The target was the CRISPR type III-B/RAMP module-associated protein Cmr5 from Pseudomonadota.

Target sequence: MNHRIRTQHYAQTAYPLVAAIKHSPIEAKYRTLALAYPTMIMQAGLAQAVGFLIAKGGEEHRKLLQHLATLLLGKDDTQKLHEDVLKADLRRYQYLTRQSLDATAWLKRYTQALLGSPNNTAGEHR

Starting antibody Fv, with each chain numbered sequentially: VH: EVQLVQSGAEVKKPGSSVKVSCKASGGSFENHEVSWVRQAPGQGLEWMGGIVFFAQPGNYAQKFQGRVTITADESTSTAYMELSSLRSEDTAVYYCARDSTTPSSTRIWGQGTLVTVSS VL: NFMLTQPHSVSESPGKTVTISCTRSSGSITSKYVYWYQQRPGSAPTTVIYRTDERPSGVPDRFSGSIDSSSNSASLTISGLKTEDEADYYCQSSDGSGTYEVFGGGTKLTVL

In silico complex, binder last:
Amino acid sequence: MNHRIRTQHYAQTAYPLVAAIKHSPIEAKYRTLALAYPTMIMQAGLAQAVGFLIAKGGEEHRKLLQHLATLLLGKDDTQKLHEDVLKADLRRYQYLTRQSLDATAWLKRYTQALLGSPNNTAGEHR
Amino acid sequence: EVQLVQSGAEVKKPGSSVKVSCKASGGSFENHEVSWVRQAPGQGLEWMGGIVFFAQPGNYAQKFQGRVTITADESTSTAYMELSSLRSEDTAVYYCARDSTTPSSTRIWGQGTLVTVSS
Amino acid sequence: NFMLTQPHSVSESPGKTVTISCTRSSGSITSKYVYWYQQRPGSAPTTVIYRTDERPSGVPDRFSGSIDSSSNSASLTISGLKTEDEADYYCQSSDGSGTYEVFGGGTKLTVL
Repeated sequence: MNHRIRTQHYAQTAYPLVAAIKHSPIEAKYRTLALAYPTMIMQAGLAQAVGFLIAKGGEEHRKLLQHLATLLLGKDDTQKLHEDVLKADLRRYQYLTRQSLDATAWLKRYTQALLGSPNNTAGEHR
Repeated sequence: EVQLVQSGAEVKKPGSSVKVSCKASGGSFENHEVSWVRQAPGQGLEWMGGIVFFAQPGNYAQKFQGRVTITADESTSTAYMELSSLRSEDTAVYYCARDSTTPSSTRIWGQGTLVTVSS
Repeated sequence: NFMLTQPHSVSESPGKTVTISCTRSSGSITSKYVYWYQQRPGSAPTTVIYRTDERPSGVPDRFSGSIDSSSNSASLTISGLKTEDEADYYCQSSDGSGTYEVFGGGTKLTVL
């Protein structure tokens, strides 16, 4: 029940977030980032994955962080998201990690359907 | 190579509905957006709406909100556009299109379906 | 939202160059990519420019796209005009949400 309701919420909320990236100058960069980001959370952990977006600071990094904050918190408060991740005890951290994986899986799914790949020779063989 | 094949021409009376199909051959709509665009005789292209097949309901131009329904059936690789409460000004060629997410390919268009609304 | 305005018609002789403009009424032309479609009578449109200035495979390099931020417009340029280029041309872009498409009114190109 709770997982099913969260999945519907993420699906409904992620669509307009990714759709707004379509045909914009950051489209290809956001696509590359969003397709890799769930794996980054899995392999490096949530705190490292969030810190990466903050440290890189490109428009696509900021946008993805805003999207994650919107999905998890209901608003694009990226400062609060970062604080919540840094201050979480183990149980809360594991919960935030699971929610982030579920939320970013929907961003990835819409990214695959809506956003164009980068223009390069490697992209032509996908 | 993907082709979009649409259902045949239709003649309809005012007040009725039409449902146009668009079948992908040599591919599918999975992980793609499908758009519907119409063109009245002697006129330009007019976007009606679109859908990502797993994110129903579709998105519609305000002009058609409440009269148009766009759906997709992954199992048959077919998209549908239904327009209700038809008027004579709905006489047009209706196109489906599938967008591409690869840099070397572009929007694929169906052949068009003429819908004539006459009393 | 916004409109894309194209000239109704343009004409030019074979071998010459034509430019078709597409002016956006509100919001920046650079905020979203512009696409260009060619349509011959009785046929579905085909893409000649995508992502503002890129050519699909099979489109001759005499077709090019550009933008001009100062006039808030995009342009399709066709050099070395051939009689086969005679068609209707439409520009297209999307709104800020990315979900709604806007087409220009179309331009009839005549090759004299």

All structures and binding effects were computed rather than measured, and experiments might show otherwise.

The first step paired heavy V52A with heavy T102G, and computed binding went down. Val52, in CDR-H2, had rested against target Leu114, whereas the shorter alanine found no lasting partner. Nearby, heavy Phe54 lost target Trp106 and Arg109, and heavy Ala55 lost target Tyr110, although light Ser94 gained a contact with target His23. Heavy position 102 only grazed the target either way. Loosened hydrophobic packing was the likelier cause, but the substitutions were not separated.

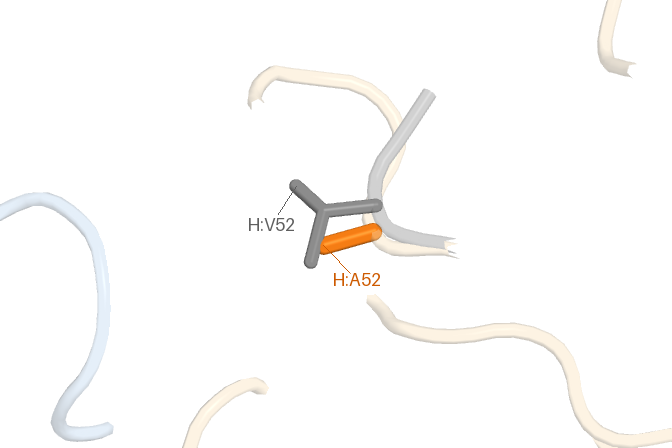
Heavy V52A, with the old binder laid onto the new pose, the old side chain gray and the new orange; target residues, blue in other close-ups, were too distant to draw. In every panel, a dashed line is a polar contact in that particular model; a bond that most other predictions lack is treated as absent in the text.

Heavy V52Y with light Y35Q was predicted to diminish binding sharply. The variant could not be placed reliably on the target, so its contacts were unknown. Tyrosine may have been too large for the space beside target Leu114, and glutamine may have failed to replace light Tyr35, which had both hydrogen-bonded to target His23 and lain against it.

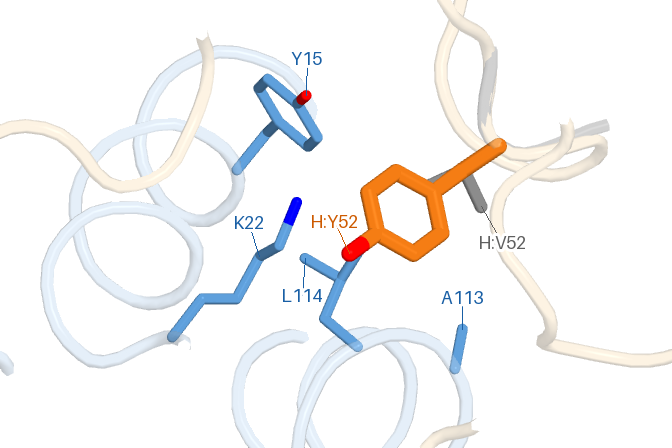
Heavy V52Y laid onto the earlier design's pose, with target Tyr15, Lys22, Ala113 and Leu114.

With heavy T101N and light T99V, the antibody was predicted to bind more tightly. In CDR-H3, Asn101 gave up the threonine's packing against target Leu115, but kept the main-chain hydrogen bond to target Ser117 and added a bond to the backbone of target Gln112. The longer amide plausibly suited this exposed backbone. Light Val99 lay against target Tyr15, as the similarly shaped threonine had. Neither substitution could be credited alone, and both were carried forward in the best design so far.

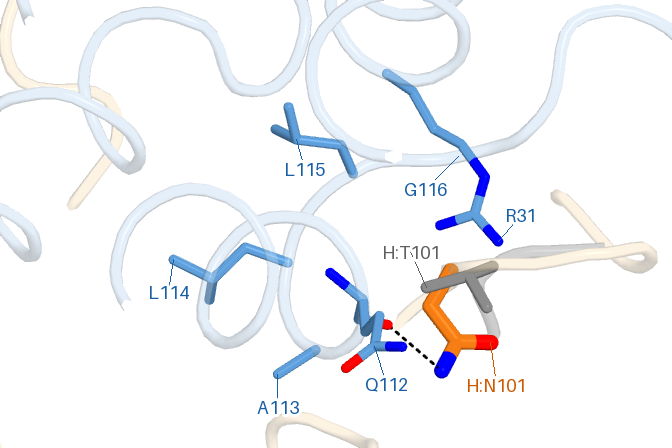
Heavy T101N, with target Arg31 and Gln112 through Gly116.

The next pair, heavy N101I and heavy T102A, was expected to hurt. Ile101 still bonded to target Ser117 through its main chain, but its hydrocarbon side chain could not reproduce the bond to target Gln112. Ala102 lost only a marginal contact with Ser117. This suggested, without isolating it, a role for the amide at heavy position 101.

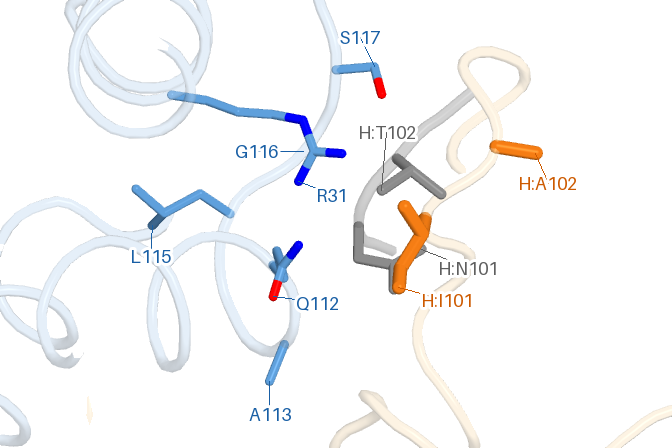
Heavy N101I and T102A, with target Arg31, Gln112, Ala113, Leu115, Gly116 and Ser117.

Heavy H32F and light S97L together sent computed binding steeply down. Phe32 lost the histidine's faint contact with target Ala113, while Leu97 preserved the main-chain bond to target Ala20. The antibody shifted, however, parting heavy Glu33 from target Leu114, heavy Ala55 from target Tyr110 and light Val99 from target Tyr15. The small local changes did not explain this movement.

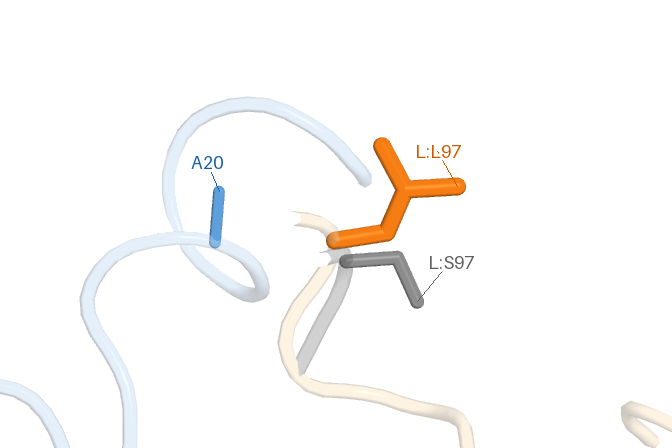
Light S97L beside target Ala20.

Light Y33A, made alone, was predicted to diminish binding. In CDR-L1, Tyr33 had lain across His23, Ser24 and Pro25 of a target loop. Alanine retained the main-chain bond and packing with His23 but no longer reached the other two. A backbone bond gained between light Gly98 and target Lys22 did not compensate, implying that the ring's broad coverage of the loop mattered.

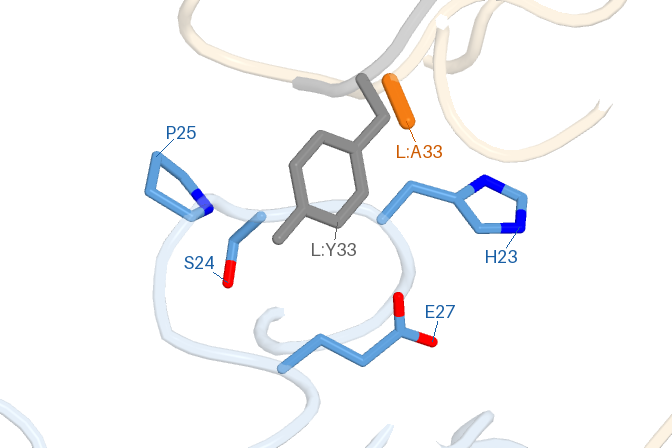
Light Y33A, with target His23, Ser24, Pro25 and Glu27.

The light S94F variant was predicted to bind more weakly than the best design so far. Ser94, in CDR-L3, had only skimmed target Lys22 and His23, and phenylalanine settled against His23. Yet the antibody moved, and heavy Glu33, Phe54 and Ala55 lost their packing with target Leu114, Arg109 and Tyr110, respectively. The ring seemed to gain its contact at the heavy chain's expense.

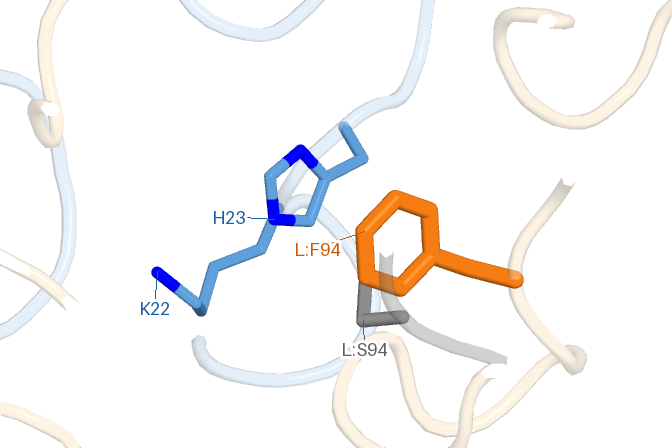
Light S94F, with target Lys22 and His23.

On substitution of heavy N31G, computed binding went down. Asn31, in CDR-H1, had hydrogen-bonded to Arg109 on a target helix, an amide oxygen being a natural partner for arginine. Glycine merely brushed target Gln112 and Ala113. The lost bond probably outweighed a new contact between heavy Pro103 and target Thr121.

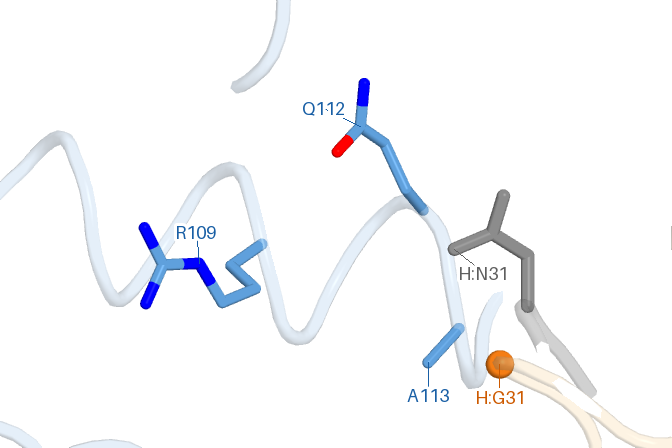
Heavy N31G, with target Arg109, Gln112 and Ala113.

Heavy E33I was expected to hurt as well. Glu33 had formed a salt bridge with target Lys22 while leaning on target Leu114. Isoleucine touched the lysine but could not pair with its charge, and the Leu114 contact disappeared. The binding orientation also changed, separating heavy Phe54 from target Arg109 and heavy Ala55 from target Tyr110, so the charge pair may have helped to position the heavy chain.

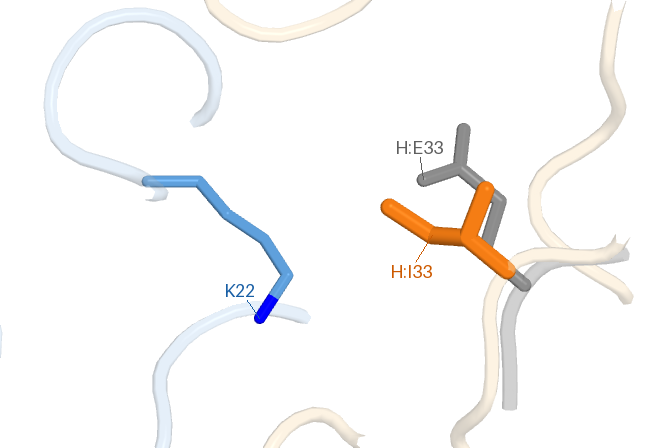
Heavy E33I beside target Lys22, with the old binder laid onto the new pose.

Heavy P103G left computed binding essentially unchanged. Pro103, in CDR-H3, had made only glancing contact with target Ser117, Asn119 and Asn120, and glycine formed a main-chain hydrogen bond to Ser117. Greater loop flexibility may have offset that gain. The proline was retained.

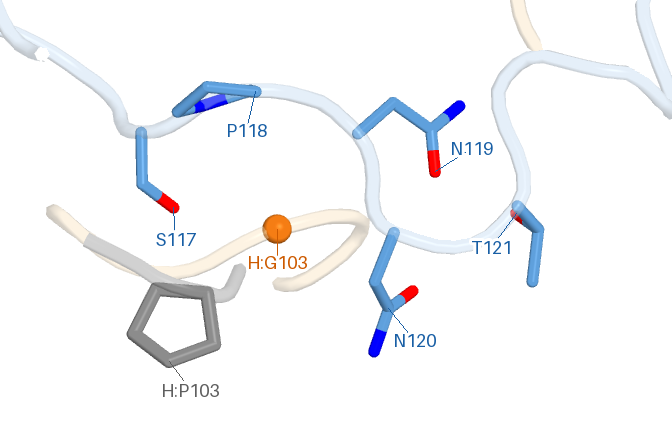
Heavy P103G, with target Ser117 through Thr121.

A step combining light T30R and light G98A gave a design predicted to bind far more weakly. Arg30, like the threonine, scarcely reached target Pro25. Ala98 pressed against target Ala20 and Lys22, which glycine had touched only loosely. The antibody was displaced: heavy Ala55 exchanged target Tyr110 for Tyr15, heavy Glu33 lost target Leu114, and heavy Phe54 lost target Arg109. Even a methyl group may have crowded light position 98, though an effect of the arginine could not be excluded.

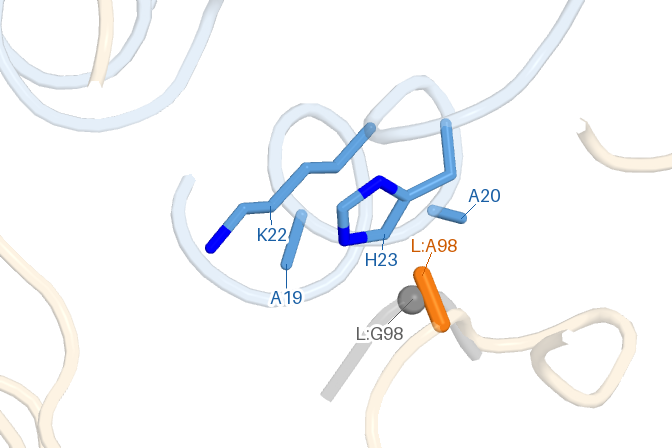
Light G98A, with target Ala19, Ala20, Lys22 and His23.

Light Y50H with light G98L was expected to hurt greatly. Framework Tyr50 had grazed target Asn120, and Gly98 had lain near target Ala19, Ala20 and Lys22, but neither replacement held a stable contact. In the shifted complex, light Ser97 lost its main-chain bond to target Ala20, and light Val99 moved from target Tyr15 to Ala19. This again fitted a shortage of room at light position 98, although a second substitution clouded the inference.

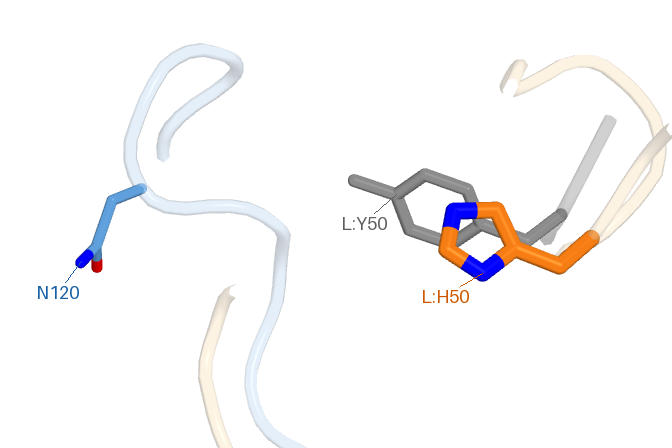
Light Y50H beside target Asn120.

Heavy P57I was predicted to boost binding. Pro57, in CDR-H2, had made no persistent contact, whereas isoleucine packed against both Tyr15 and Tyr110 on the target's helices. Heavy Ala55 gave up Tyr110 and light Val99 gave up Tyr15, so one branched hydrophobic side chain apparently served the two rings better than those separate contacts had. The substitution joined the best design so far.

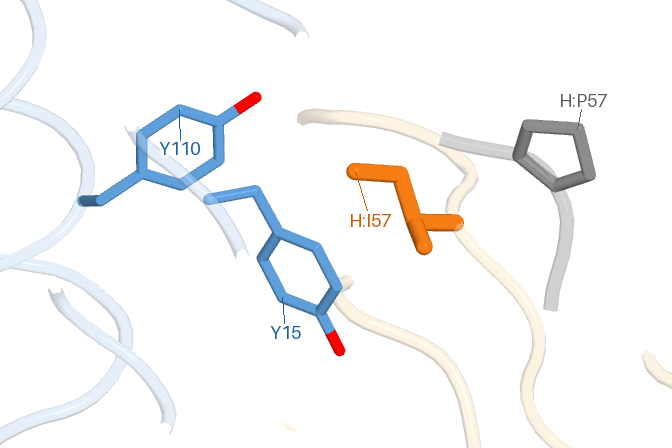
Heavy P57I, with target Tyr15 and Tyr110.

Heavy N31G was then made in the design carrying heavy Ile57, and computed binding went down. The hydrogen bond to target Arg109 was again lost, leaving glycine in slight contact with target Ala113, although light Val99 recovered target Tyr15. The same outcome in two backgrounds strengthened the case for the asparagine.

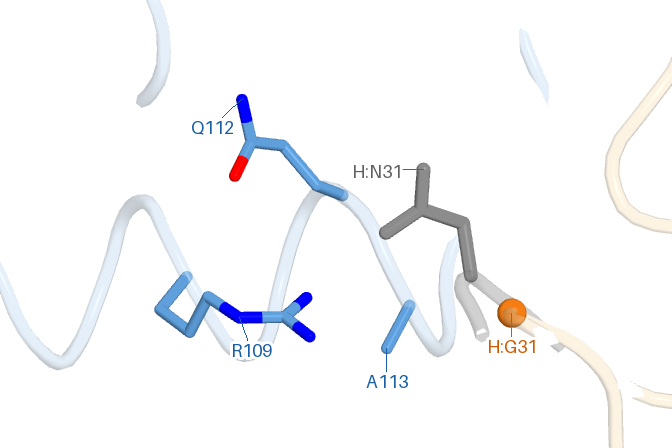
Heavy N31G, with target Arg109, Gln112 and Ala113.

The best design overall carried heavy P57I, heavy T101N and light T99V. It was predicted to bind far more tightly than the starting antibody, and its interface was modelled with confidence.

Final sequence: VH: EVQLVQSGAEVKKPGSSVKVSCKASGGSFENHEVSWVRQAPGQGLEWMGGIVFFAQIGNYAQKFQGRVTITADESTSTAYMELSSLRSEDTAVYYCARDSNTPSSTRIWGQGTLVTVSS VL: NFMLTQPHSVSESPGKTVTISCTRSSGSITSKYVYWYQQRPGSAPTTVIYRTDERPSGVPDRFSGSIDSSSNSASLTISGLKTEDEADYYCQSSDGSGVYEVFGGGTKLTVL

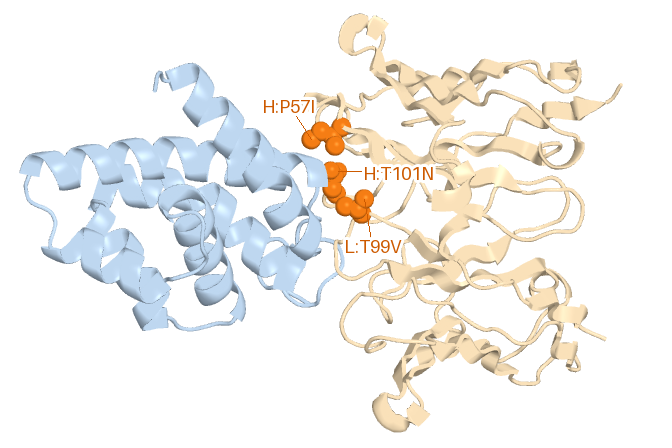
The whole final complex, with the target pale blue, the binder pale orange and side chains that differ from the start as orange spheres.

Taken together, the predictions favored hydrophobic coverage of target Tyr15, Tyr110 and Leu114 by heavy Val52, Phe54 and Ile57, with the isoleucine the only gain traced to a single substitution. Beside this patch they favored polar partners for the target's basic residues: an acid at heavy position 33 for Lys22 and an amide at heavy position 31 for Arg109. Heavy Asn101 and light Val99 were favored as a pair, although neither remained among the final design's principal contacts.

Along target Ala20 to Pro25, the models favored an aromatic ring at light position 33, accompanied by hydrogen bonds from light Lys32 and Tyr35 and the main chain of light Ser97 and Gly98. Light Tyr50, Arg51 and Glu54 bonded to the target loop bearing Ser117 and Asn119, but none was tested alone. The predictions argued against trimming heavy Asn31 or light Tyr33, removing the charge of heavy Glu33, or placing a bulky ring at light position 94. Less certainly, because the substitutions came in pairs, they also disfavored resizing heavy Val52 or enlarging light Ser97 or Gly98. A new contact was not expected to help when it came with a shift of the antibody on its target.